User: A tryptophan sits among the helix residues of this site on a bacterial DUF2007 domain-containing protein. What does a nanobody need to bind there?

Target: MWVEVKKANSLAIAEMWKECFEGEGVPARIMPVSGLPIGQEIAAYTVLVPQDKEHVIKDILRKL

Starting nanobody: EVQLVESGGGLVQPGRSLTLSCAASGFNLRGNASGWYRQAPGKQRELVAMIVLFITSYADSVKGRFTISRDNAKNSIYLQMNSLRPEDTALYYCAAEAYLSAELYWGQGTQVTVSS

Computed backbone of the complex, before any changes:
Amino acid sequence: MWVEVKKANSLAIAEMWKECFEGEGVPARIMPVSGLPIGQEIAAYTVLVPQDKEHVIKDILRKL
Amino acid sequence: EVQLVESGGGLVQPGRSLTLSCAASGFNLRGNASGWYRQAPGKQRELVAMIVLFITSYADSVKGRFTISRDNAKNSIYLQMNSLRPEDTALYYCAAEAYLSAELYWGQGTQVTVSS
């Protein structure tokens, strides 16, 4: 089950957060909020992680 | 009040270099996303370069020619643009996103024109 841990308002920022989480060993996915295919750079996105890893990611984000 | 102020734009010949600066106030760039977008007339605004922590990302069209950097003490980011081409002509915008709120802030833009 995938859960939202981060919002971003550009694709580049969402992808960089995904890269950050993957560097910590946590798989990540990006979903556009609009439901349309990924393509627009300036648009709302969410970054999702597996539910059993949510606490790891939330701890990382809290310490920033 | 958050402000992002770009500088360093101008008219340059192809193959030359230019450095853009963006100074932030009311907002700490450290720990947050910041970078550069550009927009040519009649086109959508596009990513040029972005930096988050120590991770950088570049548009394919500028890889190897442009370098983004951040100076936390000056609360500023820079874009070093080498080997400039006419297709780099655009209005260049500094952008920053607050990590917690995801609010995206924009500067007013600085014009870069690459022409013979």

Expert: That tryptophan, the target's W17, shares a hydrophobic surface with I13, M16 and C20, beside the acidic E15 and E19. All structures and binding outcomes here are computed predictions, with no experimental measurement behind them. Each variant mutates the nanobody and is compared with the parent, the best design so far.

User: In CDR3, E97 touches the target's A8 and I13 and hydrogen-bonds to its N9 backbone. What does E97->Y do?

Expert: It is expected to reduce affinity sharply. No reliable bound structure emerges, so it is only an inference that the ring fits poorly where the carboxylate sits.

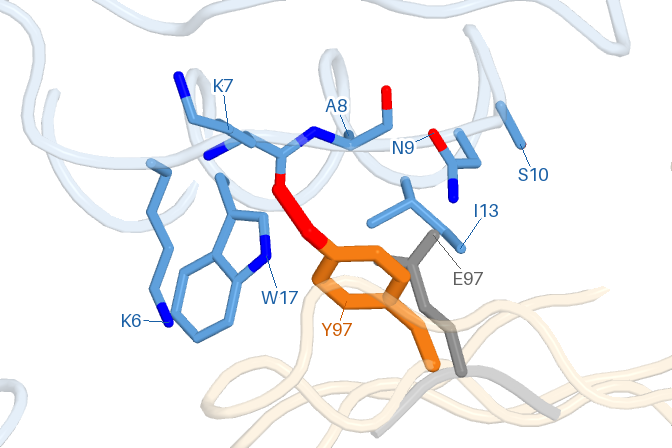
E97->Y, with the old side chain gray, the new one orange, and target residues including A8, N9 and I13 blue. Throughout, dashed lines are the polar contacts of just the one model drawn; the discussion ignores those that don't recur across predictions.

User: And L104->Y, where the CDR3 leucine rests against the target's N9?

Expert: Reduced affinity is expected. The nanobody's placement becomes uncertain, though tyrosine may simply be too bulky here.

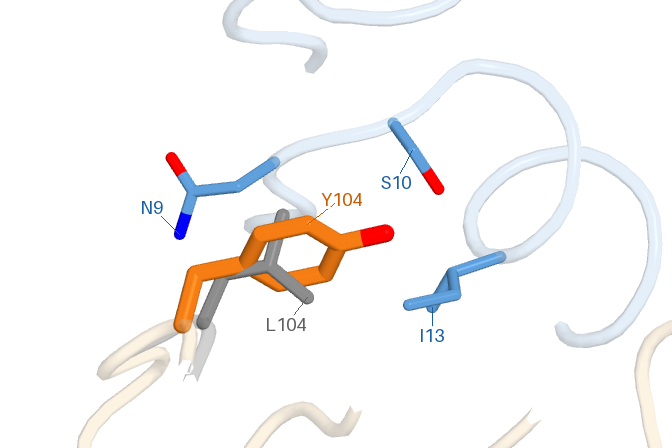
L104->Y beside target N9, S10 and I13.

User: What about E97->M, at the position facing target A8, N9 and I13?

Expert: This mutation is expected to reduce affinity greatly, again without a dependable structure. Both a flexible chain and a ring fare badly, suggesting that the carboxylate itself matters.

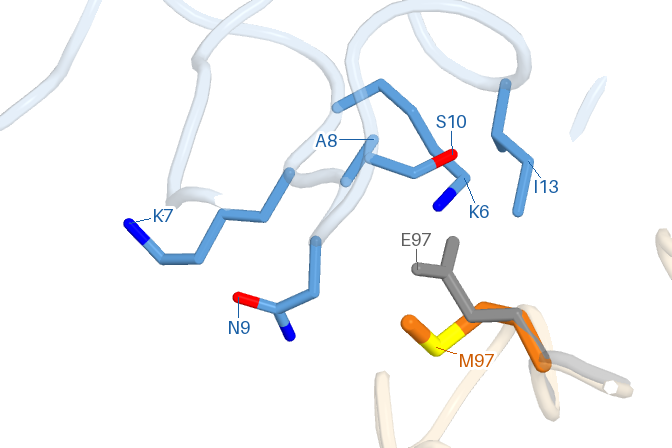
E97->M laid onto the parent's pose, near target A8, N9 and I13.

User: M50 in CDR2 lies against the target's I13 and M16. How does M50->A fare?

Expert: The expected effect is reduced affinity. Alanine touches both residues, but the nanobody shifts, and its framework Y37 and L47 lose target E41 and A12, respectively. Methionine's bulk probably supports the wider fit.

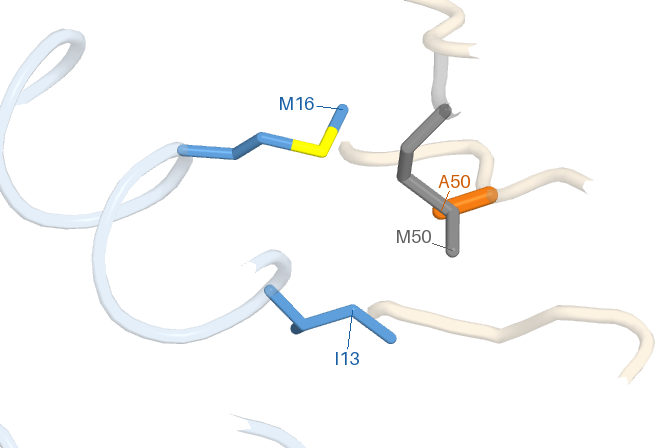
M50->A facing target I13 and M16.

User: S57, also in CDR2, touches target M16. What happens with S57->K?

Expert: Lysine is expected to enhance affinity, and this variant becomes the parent. It keeps target M16, reaches A12 and forms a salt bridge with E15, a likely source of the gain. The nanobody's E97 also trades its contacts with target A8 and N9 for a salt bridge to K6 and a hydrogen bond to W17.

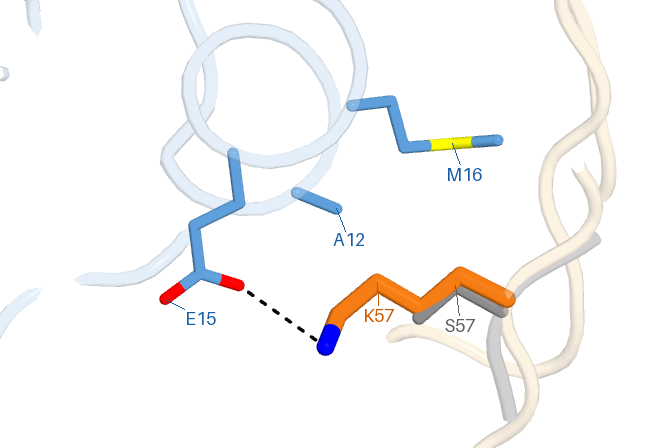
S57->K with target A12, E15 and M16.

User: A98 in CDR3 has no consistent target contact. What about A98->G?

Expert: Enhanced affinity is expected, so the mutation is carried forward. Glycine makes no lasting contact either, leaving the gain unexplained, though extra backbone freedom might help the loop settle.

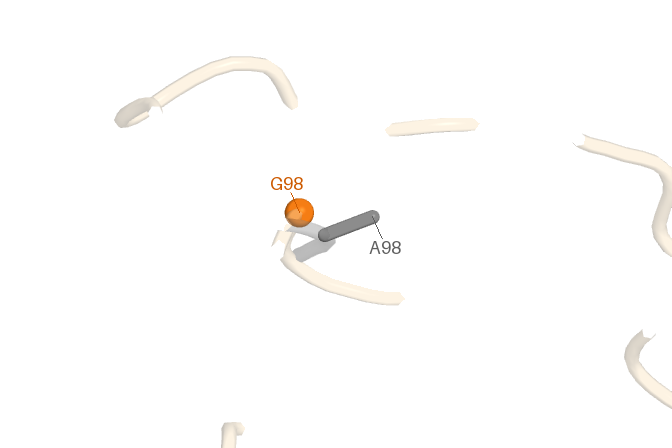
A98->G, with no target residue close enough to show.

User: In this parent, L104 touches both N9 and I13 of the target. How does L104->Y do here?

Expert: It is again expected to reduce affinity. Tyrosine retains both partners, so the contacts offer no clear cause; leucine's shape may just fit better.

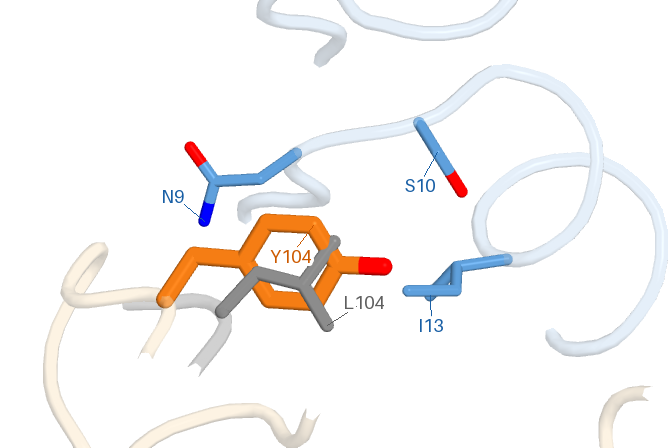
L104->Y in the current parent, beside target N9, S10 and I13.

User: G31 in CDR1 grazes target W17 and L64, while K57 meets target A12, E15 and M16. What does G31->M/K57->R do?

Expert: Together they are expected to enhance affinity, giving the new parent. M31 rests on target L64. R57 gives up target A12, keeps M16, and forms salt bridges with both E15 and E19. Added packing and wider charge pairing could each help, but their shares cannot be separated.

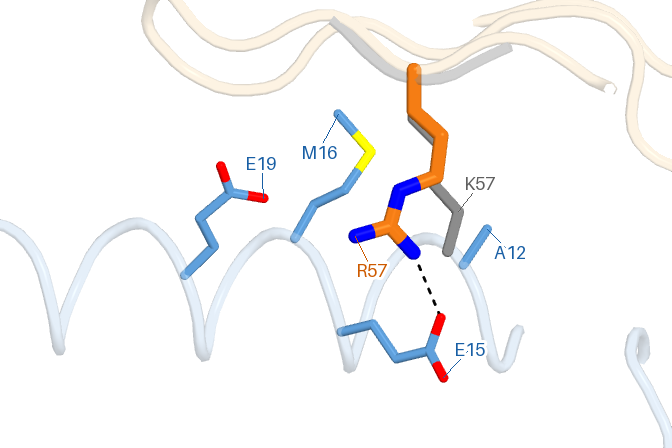
K57->R with target A12, E15, M16 and E19.

User: R30 in CDR1 touches target L64 and hydrogen-bonds to its backbone, and L104 still meets target N9 and I13. What about R30->A/L104->I?

Expert: A large reduction in affinity is expected. A30 lets go of the target, I104 keeps only target N9, and framework R45 loses target I42. Either mutation could be responsible.

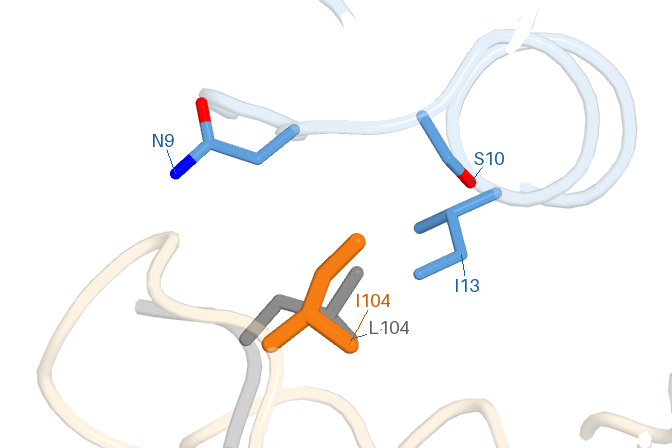
L104->I near target N9, S10 and I13.

User: N32 in CDR1 only brushes target W17 and L64. How does N32->Y/L104->T fare, replacing that same leucine?

Expert: This pair is expected to reduce affinity. Y32 finds no regular partner, and T104 hydrogen-bonds to target N9 but loses I13. The nanobody's R30 and L53 also lose target L64 and C20, respectively. The new contacts apparently do not repay these losses.

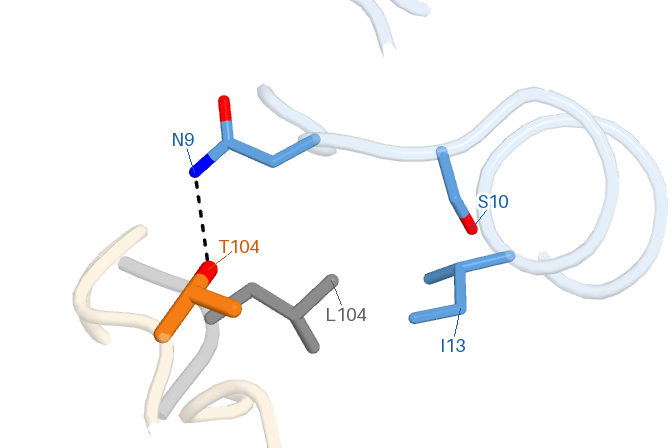
L104->T near target N9, S10 and I13.

User: R57 pairs with target E15 and E19 and lies against M16. What follows from R57->L?

Expert: Leucine is expected to reduce affinity severely. It keeps target M16, but both salt bridges vanish, as do the hydrogen bonds from framework Y37 to target S10 and E41. Hydrophobic contact alone seems insufficient beside this acidic pair.

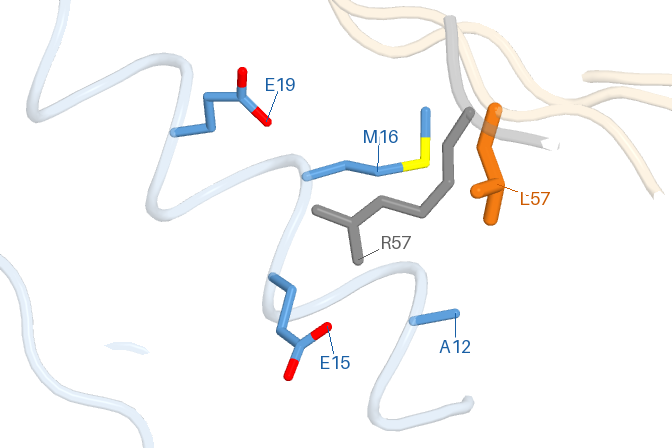
R57->L facing target E15, M16 and E19.

User: And L100->V, at a CDR3 position without a stable target contact?

Expert: Predicted affinity is essentially unchanged, and the parent stays. Valine does not engage the target either, which probably explains the tolerance.

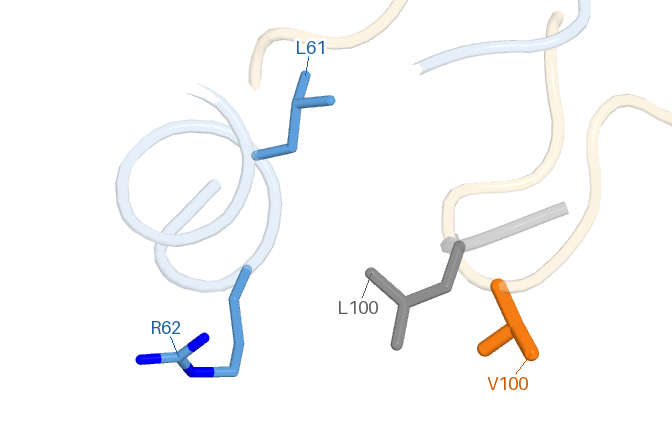
L100->V with target L61 and R62.

User: R30 holds target L64, and L53 in CDR2 touches target C20. What does R30->W/L53->I do?

Expert: Expect greatly reduced affinity. W30 has no lasting contact, while I53 moves to target W17 and L64. Losing arginine's hydrogen bond to the target backbone is a plausible cause, though this pair alone cannot establish it.

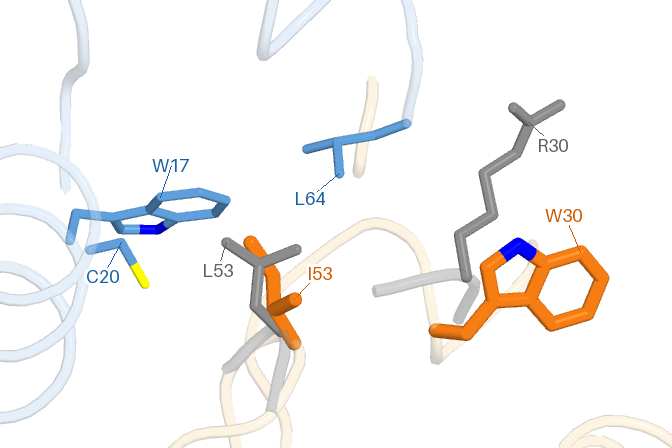
R30->W/L53->I with target W17, C20 and L64.

User: A33 in CDR1 sits against target I13, and I55 in CDR2 spans target M16, E19 and C20. What about A33->F/I55->V?

Expert: The variant is expected to reduce affinity steeply, and it has no trustworthy bound structure. Phenylalanine may crowd the helix, or valine may cover too little of it.

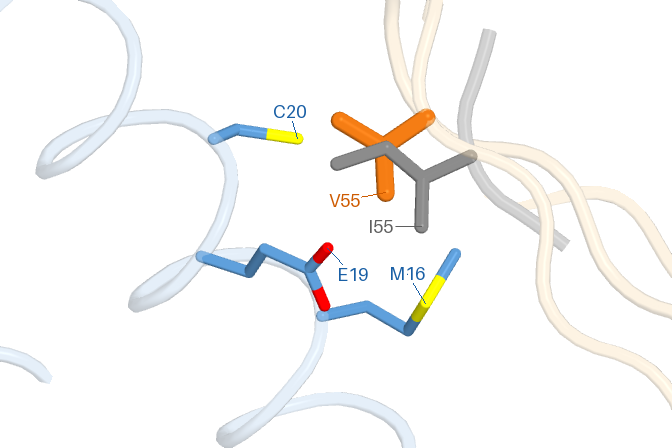
I55->V beside target M16, E19 and C20.

User: What does L53->I do alone, given that leucine's contact with target C20?

Expert: Affinity is expected to stay about level, so the parent is retained. Isoleucine keeps target C20 and adds L64. This points to R30->W as the likelier cause of the earlier pair's loss.

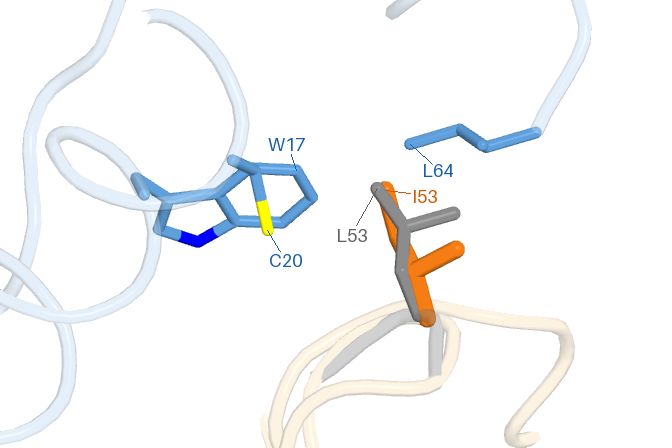
L53->I near target W17, C20 and L64.

User: How about A33->V/R57->N, changing the alanine on target I13 and the arginine on target E15, M16 and E19?

Expert: These mutations are expected to reduce affinity. V33 touches target I13 and W17, N57 keeps only target M16, and the nanobody's E97 loses its hydrogen bond to W17. The missing salt bridges probably contribute, although valine's effect is not isolated.

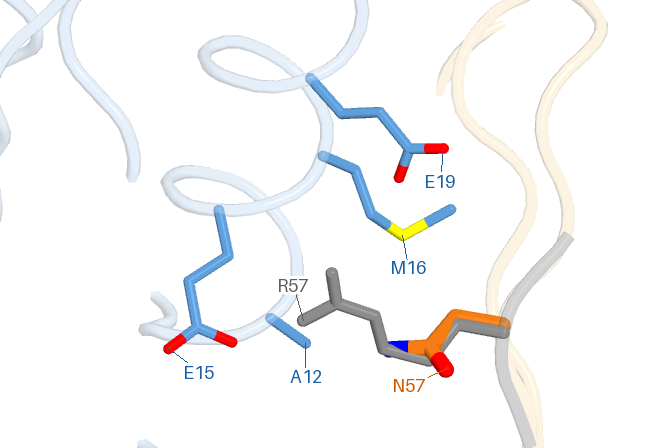
R57->N facing target E15, M16 and E19.

User: S101 in CDR3 makes glancing contact with target K6. What about S101->T?

Expert: Little change in affinity is expected, and the parent stands. Threonine also just skims target K6, so its extra methyl seems to add little.

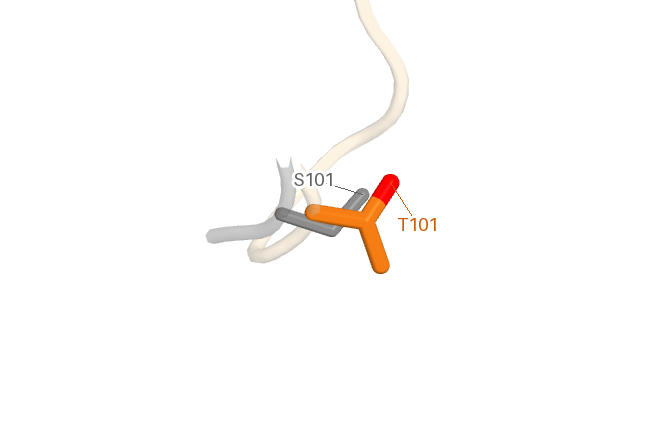
S101->T, with no target residue near enough to draw.

User: Which design comes out best, and what does this target want?

Expert: The best carries G31->M/S57->R/A98->G, which together are expected to enhance affinity greatly over the start. Its interface is predicted with confidence.

Best nanobody: EVQLVESGGGLVQPGRSLTLSCAASGFNLRMNASGWYRQAPGKQRELVAMIVLFITRYADSVKGRFTISRDNAKNSIYLQMNSLRPEDTALYYCAAEGYLSAELYWGQGTQVTVSS

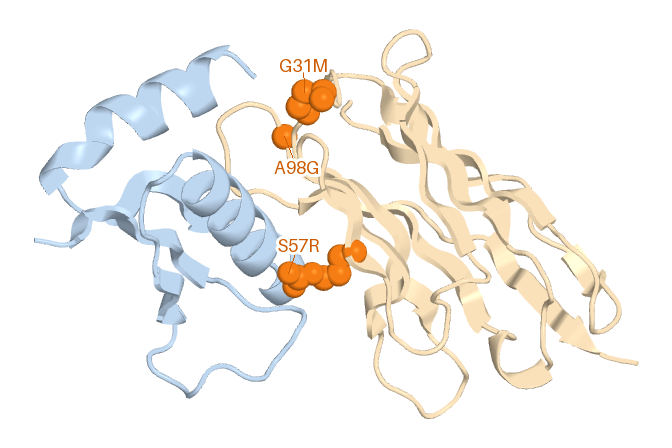
The whole complex, with the target pale blue, the nanobody pale orange and the side chains that differ from the start as orange spheres.

The predictions favor a hydrophobic center with matched charges around it. The nanobody's A33, M50, V52, L53, I55 and L104 cover the target's I13, M16, W17 and C20, while framework Y37, R45 and W106 meet the target loop at E41 and I42. Position 57 favors a long, positive side chain for target E15 and E19. Glutamate suits position 97, facing target K6 and W17, and arginine appears to suit position 30, at target L64. Glycine is preferred to alanine at 98, while methionine at 31 is supported only alongside R57.

The predictions argue against uncharged replacements at 57 or 97, alanine at 50 and tyrosine at 104. Replacing R30, enlarging A33 or putting a beta-branched residue at 104 also looks unfavorable, though that evidence comes only from paired mutations. Conservative changes at 53, 100 and 101 make little predicted difference.